Editing a minibinder against AmmeMemoRadiSam system protein A

A tyrosine set in a loop between a proline and a lysine was the most distinctive residue of the target site, offering a broad ring for packing and a hydroxyl for hydrogen bonding. It belonged to AmmeMemoRadiSam system protein A from the Parcubacteria group, the target of a 63-residue minibinder. All structures and outcomes described here were predicted by computation, and none was verified by measurement.

Target sequence: MDNQNIYCQLAKQAIKNYLESGNAPATPQNLPEHFYTKKCGVFVTIKKGDQLRGCIGTYLPTKENLPQEIIDNAVAAAVRDNRFNPVELHELDRLTFEVSLLNEPEQILDLESHDPKKHGLIVKSVDYPYKTGLLLPDIDGVDTPQEQFLVCCQKAGINPAKENVELYRFEVEKYTN

Starting binder sequence: QLSENQYNLYQKFLSLLEKHPEAAEYYNDVKGAVTMEDYFEVFDEIFEEFGLTEDDFPFKMLN

The predicted pose of the binder on its target:
Amino acid sequence: MDNQNIYCQLAKQAIKNYLESGNAPATPQNLPEHFYTKKCGVFVTIKKGDQLRGCIGTYLPTKENLPQEIIDNAVAAAVRDNRFNPVELHELDRLTFEVSLLNEPEQILDLESHDPKKHGLIVKSVDYPYKTGLLLPDIDGVDTPQEQFLVCCQKAGINPAKENVELYRFEVEKYTN
Amino acid sequence: QLSENQYNLYQKFLSLLEKHPEAAEYYNDVKGAVTMEDYFEVFDEIFEEFGLTEDDFPFKMLN
Repeated sequence: MDNQNIYCQLAKQAIKNYLESGNAPATPQNLPEHFYTKKCGVFVTIKKGDQLRGCIGTYLPTKENLPQEIIDNAVAAAVRDNRFNPVELHELDRLTFEVSLLNEPEQILDLESHDPKKHGLIVKSVDYPYKTGLLLPDIDGVDTPQEQFLVCCQKAGINPAKENVELYRFEVEKYTN
Repeated sequence: QLSENQYNLYQKFLSLLEKHPEAAEYYNDVKGAVTMEDYFEVFDEIFEEFGLTEDDFPFKMLN
């Protein structure tokens, strides 16, 4: 198994174990050492053919290490994305996975040098911290920084004409199968 | 049927319960919310009552 597939294989195996037993698997003990020392936000994207099947993640680390973050978010993307019915065991082999590891988001003051094909964006309301919207980089149909900003606001329920916001950007390392 | 924005707030509430199970008392208020304004009012109450800020815990997010 090569390093590019470890991320996606872990995500798939986590979902399989959960669907079979109702429990996420224990963290594997035999991965390369950097998996146990690295902490970052992770998004797990599930697709069926060309269609989105689920995508949930975290933009900062919430687990002890990278495998635990991947496992937890893979299960969430499979069964907690209420835009879709939960993933079922019989379809699992027809799904593809993307695991996106987020660099630590950095605050930016404007969108002057922001490239939505390279950078993800986080928009946070200053006054209402639960209004936080995020969009990963390189989303079809999102071609300008202004478009990405407005999508983030829409997703968060932020009215940019009435609310003060903070902007953060990040890059991802994407692993696909 | 919830909009994608309402779904994002619902996912944030589920993430909140994971770290702050005491917020479960607001579950029916969240389920009863019809408009985005209803959701904002419930979240305002939760954050005020428990002294929460977004910086205290990252939420799970829909992309």

Each candidate was made from the best design so far, called the reference, and compared with it. The first reference was the starting binder, which could not be placed reliably on the target.

1. Changing tyrosine 7 to leucine, lysine 60 to arginine and leucine 62 to isoleucine in the binder left predicted binding about where it was. The first edit lay in helix 1, and the others were conservative exchanges in the C-terminal loop. Neither design had a dependable pose, so there were no contacts to compare, and the edits were dropped.

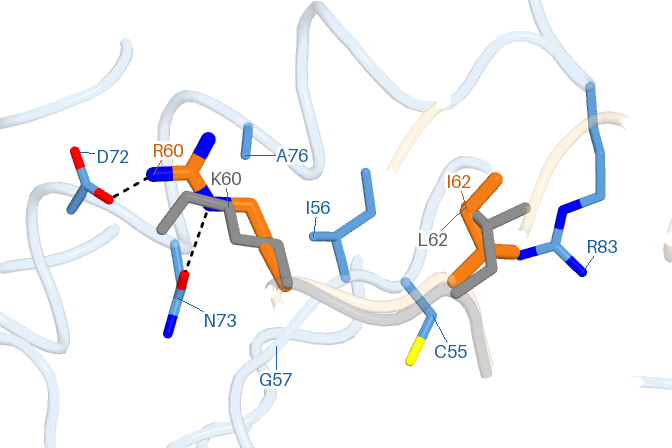
Binder lysine 60 to arginine and leucine 62 to isoleucine, with old side chains in gray, new ones in orange and target residues, including Ile56, Asp72 and Arg83, in blue. These views use one predicted model apiece and draw its polar contacts as dashes; the text counts only contacts that most of the models share.

2. In the methionine 36 to threonine variant, the modelled interaction was essentially unchanged. A smaller, polar side chain in helix 3 left the binder's placement unresolved, and the reference stood.

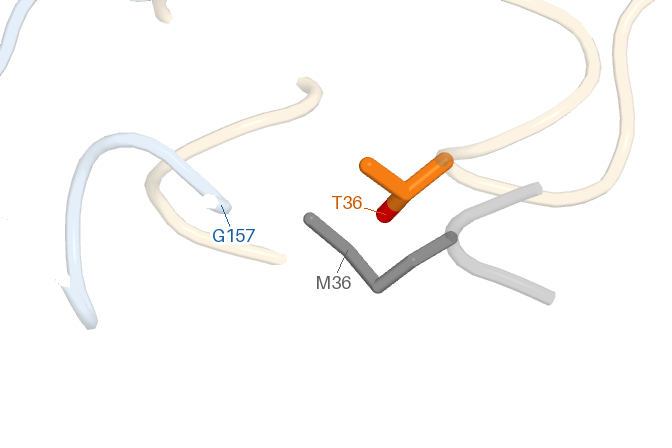
Binder methionine 36 to threonine, with target Gly157.

3. For predicted binding, asparagine 5 to glycine with tyrosine 7 to histidine was beneficial. The binder now took a defined position. In helix 1, His7 hydrogen-bonded to target Asn82 and lay against both that residue and Arg83, while Gly5 grazed target Gln154 and Lys155. A compact, polar ring plausibly suited the polar target loop, although neither edit was tested alone. This candidate became the reference.

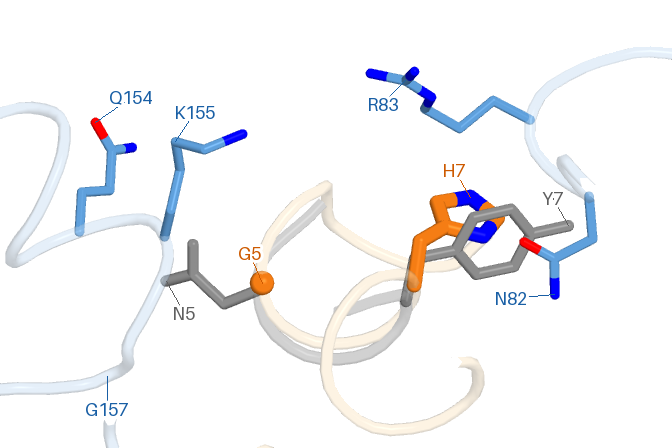
Binder tyrosine 7 to histidine and asparagine 5 to glycine, with target Asn82, Arg83, Gln154 and Lys155.

4. For phenylalanine 43 to alanine, phenylalanine 47 to tyrosine and threonine 53 to isoleucine, the computed verdict was severely detrimental. Both helix 3 phenylalanines had rested on target Tyr130, and Phe47 also on target Pro129, which the binder's loop residue Thr53 only brushed. The candidate had no reliable pose and was discarded. Disturbed aromatic packing was a likely cause, but the edits could not be separated.

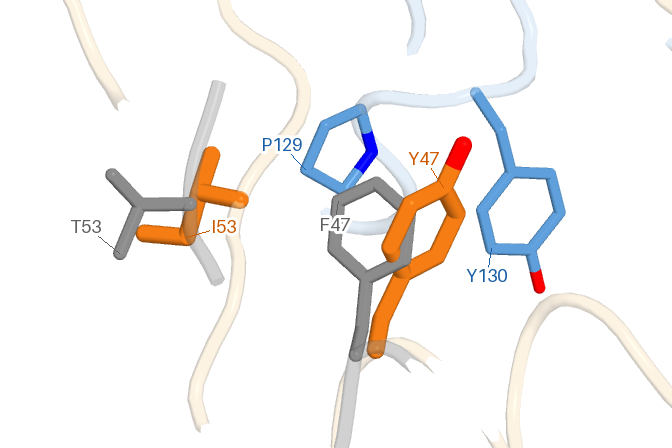
Binder phenylalanine 47 to tyrosine and threonine 53 to isoleucine, overlaid on the earlier pose with target Pro129 and Tyr130.

5. When asparagine 8 was changed to alanine, predicted binding stayed put. Either side chain at this helix 1 position only skimmed target Lys155, suggesting that the amide contributed little. Elsewhere, binder Phe57 gained packing on target Pro129 and Tyr130, and binder Pro58 on target Tyr59, while binder Met61 left target Leu134. The edit was not kept.

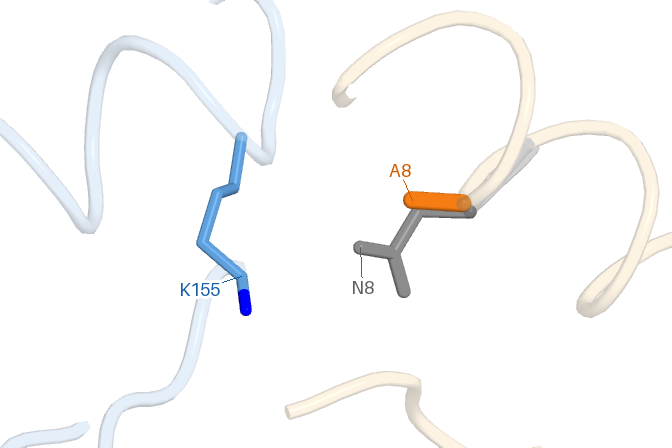
Binder asparagine 8 to alanine, with target Lys155.

6. In the proline 58 to isoleucine variant, the predicted interaction was strengthened. This proline in the binder's terminal loop had packed against target Leu60 and Thr62. Isoleucine kept both contacts and added target Tyr59, so its branched hydrocarbon probably covered this largely nonpolar patch more fully. The edit was carried forward.

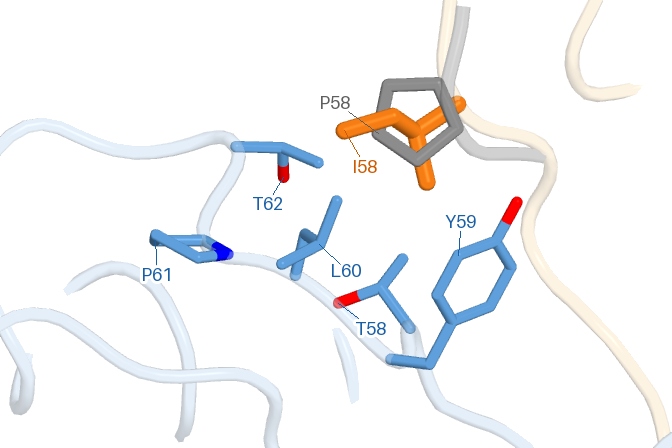
Binder proline 58 to isoleucine, with target Tyr59, Leu60 and Thr62.

7. For modelled binding, phenylalanine 59 to tryptophan was inconsequential. The loop residue kept its contact with target Tyr130, added packing and a backbone hydrogen bond with target Tyr59, and hydrogen-bonded to the backbone of target Pro129. The contacts did not explain the lack of benefit, and phenylalanine stayed.

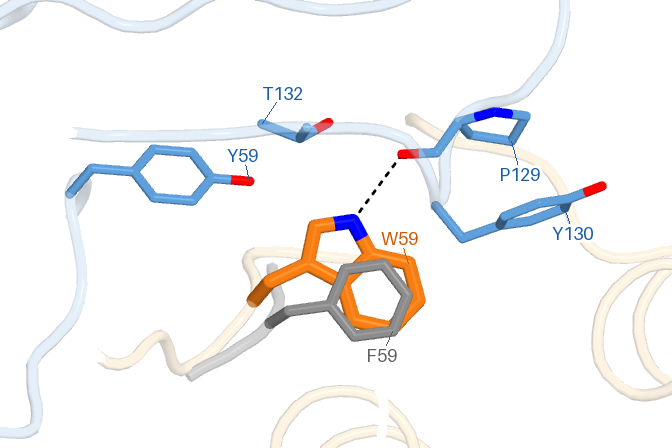
Binder phenylalanine 59 to tryptophan, with target Tyr59, Pro129 and Tyr130.

8. Asparagine 8 to tyrosine, tyrosine 10 to alanine and lysine 60 to threonine were assessed together, and the prediction was unfavorable. In the binder's loop, Lys60 had lain along target Ile56 and Ala76, forming a salt bridge with target Asp72 and a hydrogen bond to target Asn73. The short, uncharged threonine made only glancing contacts. In helix 1, Ala10 gave up most of the packing on target Asn82, and Glu4 lost its salt bridges. These losses apparently outweighed the gains, which included binder Tyr8 settling against target Gly133, Lys155 and Ala156. The reference was retained.

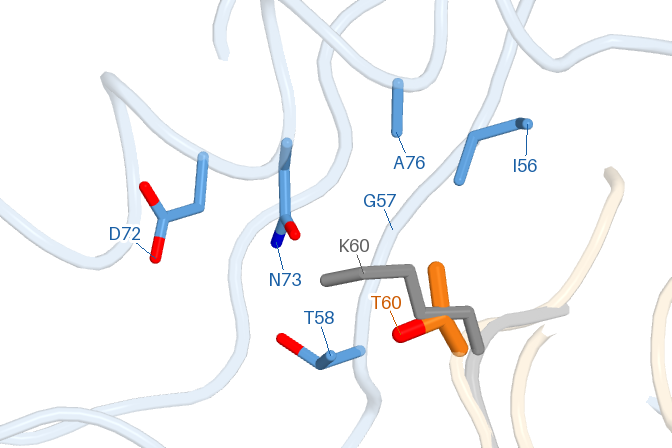
Binder lysine 60 to threonine, with target Ile56, Asp72, Asn73 and Ala76.

9. With methionine 36 changed to isoleucine, phenylalanine 47 to leucine and leucine 62 to isoleucine, expected binding held roughly level. Position 36 remained peripheral, Leu47 lost touch with target Pro129 and Tyr130, and Ile62 kept target Ile56 and Arg83 but lost Asp81 and Lys155. New hydrogen bonds from binder Asn8 and Glu54 to the target backbone may have compensated. None of the edits was adopted.

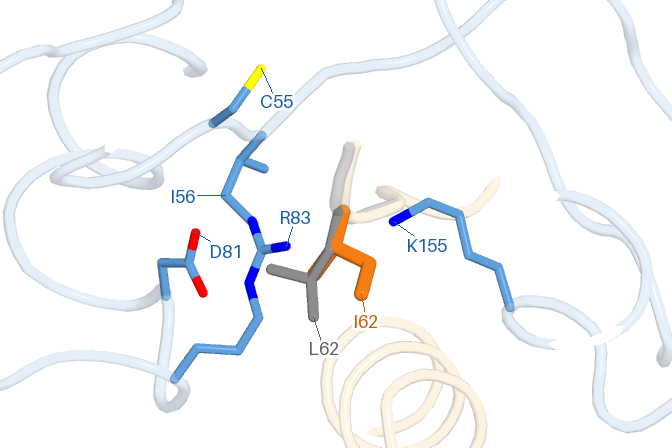
Binder leucine 62 to isoleucine, with target Ile56, Asp81, Arg83 and Lys155.

10. In the isoleucine 58 to leucine variant, the computed interaction was weakened. Leucine still met target Tyr59 and Leu60 but no longer reached Thr62. Since the two side chains are isomers, shape seemed to matter here beyond hydrophobicity alone. Isoleucine was kept.

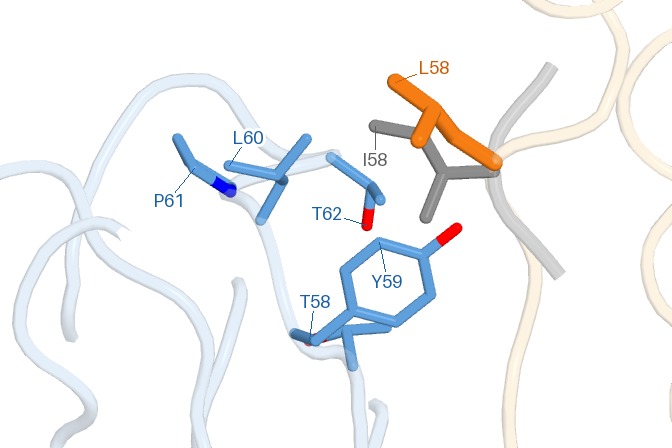
Binder isoleucine 58 to leucine, with target Tyr59, Leu60 and Thr62.

11. For predicted binding, leucine 9 to lysine with phenylalanine 47 to tryptophan was very harmful. Leu9 in helix 1 had lightly touched target Tyr130, while Phe47 had leaned on that ring and target Pro129. Added charge, added bulk or both might have disturbed this region, but the pose became too uncertain to tell. The pair was rejected.

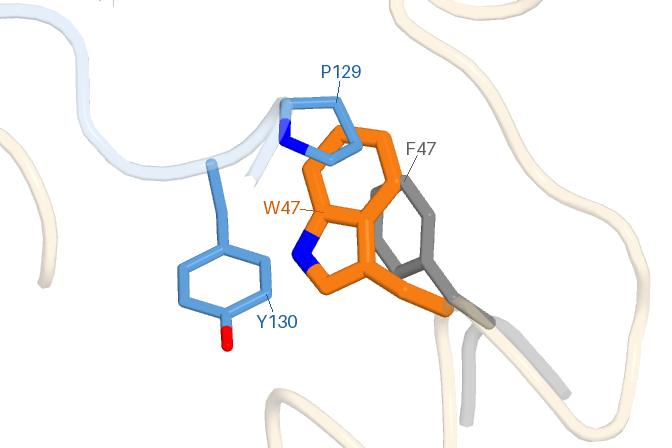
Binder phenylalanine 47 to tryptophan, superimposed on the earlier pose with target Pro129 and Tyr130.

12. The computed verdict on glutamate 54 to isoleucine was strongly detrimental. This loop glutamate had formed a salt bridge with target Lys124 and packed against target Pro129. Isoleucine could not pair with a charge, which may partly explain why the binder lost its defined placement. Glutamate remained.

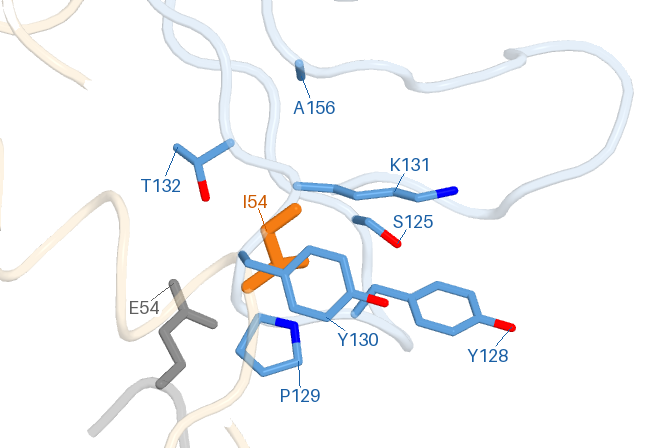
Binder glutamate 54 to isoleucine, overlaid on the earlier pose with target Tyr128, Pro129, Tyr130 and Lys131.

13. Changing leucine 14 to alanine and leucine 62 to phenylalanine sent predicted binding sharply down. Leu62 had fitted against target Ile56, Asp81 and Arg83, where a rigid ring may have been too large. Leu14 in helix 1 had no lasting target contact but could have supported the binder's own fold. No trustworthy pose emerged, and both edits were dropped.

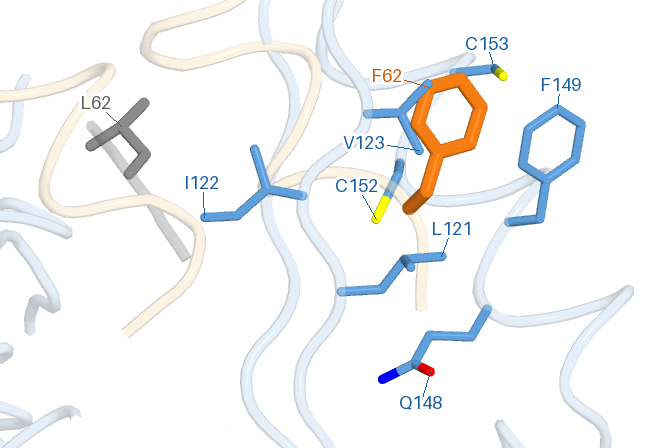
Binder leucine 62 to phenylalanine, laid onto the earlier pose with target Leu121, Ile122, Phe149 and Cys152.

14. In the variant combining histidine 7 to leucine, glutamate 22 to glycine and phenylalanine 47 to tryptophan, the modelled interaction was strengthened. Leu7 lost the hydrogen bond but still packed against target Asn82 and Arg83, Gly22 in helix 2 stayed off the interface, and Trp47 covered target Pro129 and Tyr130. Binder Phe57 joined it there and gained a backbone hydrogen bond to target Tyr59, while binder Glu54 lost its salt bridge, evidently dispensable in this setting. No single edit could be credited, but the result cast suspicion on Lys9 in candidate 11, which had the same tryptophan. All three edits entered the reference.

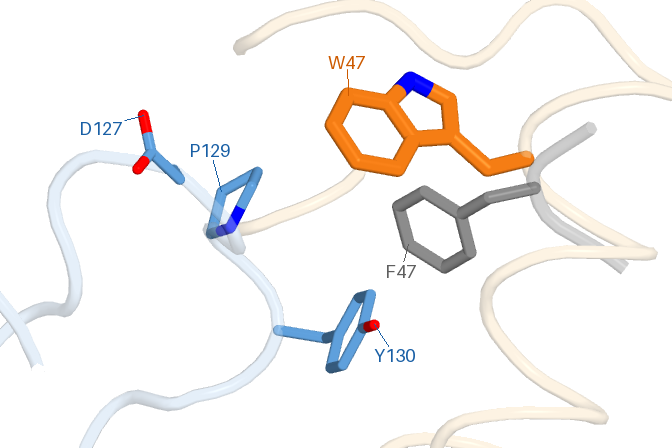
Binder phenylalanine 47 to tryptophan, with target Asp127, Pro129 and Tyr130.

15. For expected binding, methionine 61 to isoleucine with asparagine 63 to aspartate was highly damaging. In the binder's tail, Met61 had paired backbone to backbone with target Gly57 and nestled among target Tyr59, Thr132, Gly133 and Leu134. Asn63 had paired likewise with target Cys55 and hydrogen-bonded to the backbone of target Leu136. Branching near the main chain, or replacing an amide donor with a negative charge, could have upset this arrangement. The candidate lacked a settled pose and was set aside.

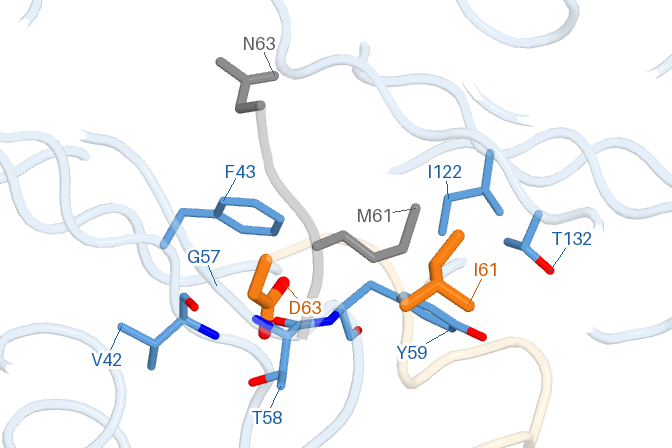
Binder methionine 61 to isoleucine and asparagine 63 to aspartate, overlaid on the earlier pose with target Phe43, Gly57, Tyr59 and Thr132.

16. Lysine 60 to alanine was assessed alone, and the predicted effect was severely detrimental. A methyl group could replace neither the packing on target Ile56 and Ala76 nor the bonds to target Asp72 and Asn73, and the binder could no longer be placed with confidence. This isolated the importance of Lys60, which candidate 8 had only suggested. Lysine stayed.

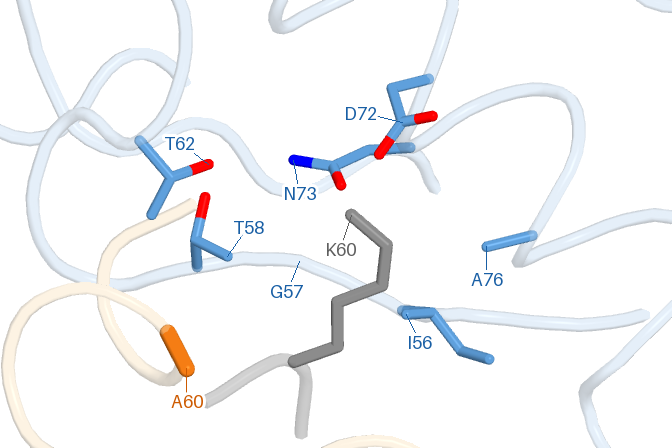
Binder lysine 60 to alanine, superimposed on the earlier pose with target Ile56, Asp72, Asn73 and Ala76.

17. When isoleucine 58 was changed to glutamate, computed binding fell steeply. In the current reference Ile58 packed only against target Leu60, and glutamate did the same, so the contacts alone did not explain the fall. The cost of stripping water from a carboxylate beside a nonpolar residue was a plausible cause. The edit was rejected.

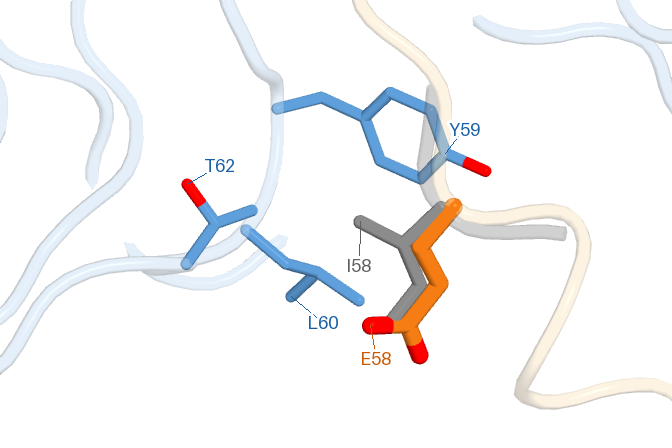
Binder isoleucine 58 to glutamate, with target Tyr59, Leu60 and Thr62.

18. In the variant with lysine 12 to methionine, lysine 60 to proline and methionine 61 to phenylalanine, the predicted interaction was greatly weakened. Lys12 in helix 1 had hydrogen-bonded to the backbone of target Tyr130 and Thr132, whereas methionine merely rested on Tyr130. Pro60 lost the links to target Asp72 and Asn73. Phe61 preserved the backbone pairing with target Gly57 and reached target Phe43, making the lost lysines the likelier causes. The reference stood.

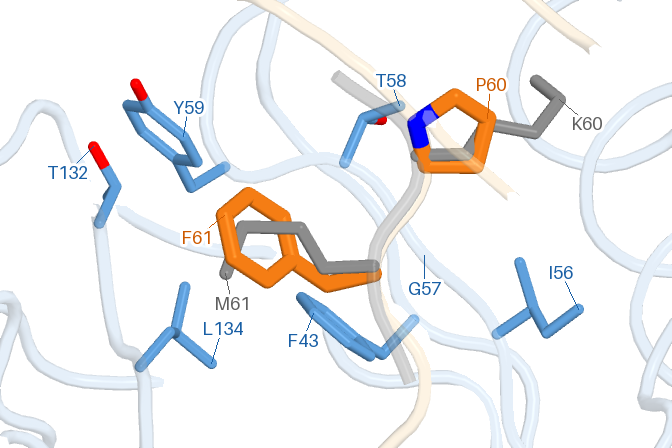
Binder methionine 61 to phenylalanine and lysine 60 to proline, with target Phe43, Ile56, Gly57, Tyr59 and Leu134.

19. For modelled binding, glutamate 4 to isoleucine was beneficial. This helix 1 glutamate had formed salt bridges with target Arg83 and Lys155. Isoleucine instead packed against target Gln154 and Lys155, and binder Asn63 gained a backbone hydrogen bond to that lysine. Exposed salt bridges often yield little because water competes for both partners, so packing on the hydrocarbon parts of these side chains may have been worth more. The edit was kept.

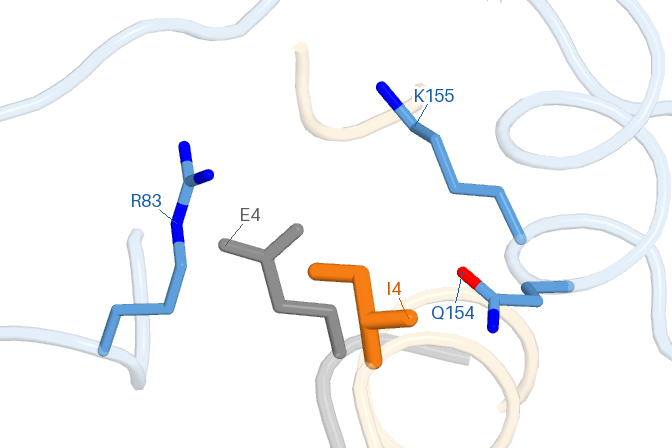
Binder glutamate 4 to isoleucine, with target Arg83, Gln154 and Lys155.

Candidate 19 was the best design overall, with a confidently modelled interface and far better predicted binding than the start. It carried the new residues Ile4, Gly5, Leu7, Gly22, Trp47 and Ile58.

Final binder sequence: QLSIGQLNLYQKFLSLLEKHPGAAEYYNDVKGAVTMEDYFEVFDEIWEEFGLTEDDFIFKMLN

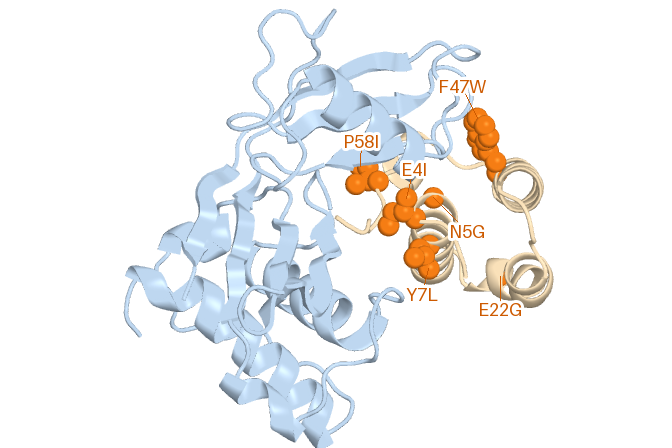
The whole final complex, with the target in pale blue, the binder in pale orange and side chains that differ from the start as orange spheres.

The predictions favored a binder whose tail ran along the target strand from Cys55 to Thr58. Position 60 called for a long, positive side chain able to reach target Asp72, and position 58 for a branched hydrophobe beside target Leu60, with isoleucine preferred to leucine or proline. Binder Met61 and Asn63 supplied backbone pairing, with an aliphatic residue between them. Around target Pro129 and Tyr130, the favored design gathered the aromatic residues Phe40, Phe43, Trp47, Phe57 and Phe59, while its Lys12 bonded to the nearby target backbone. At binder position 4, nonpolar packing was preferred to salt bridges.

The predictions argued most clearly against truncating binder Lys60, placing a negative charge at position 58 or replacing Glu54 with isoleucine. Alanine at binder position 14 or 43, lysine at 9, methionine at 12, isoleucine at 61, phenylalanine at 62 and aspartate at 63 also warranted caution, although each was tested only alongside other edits.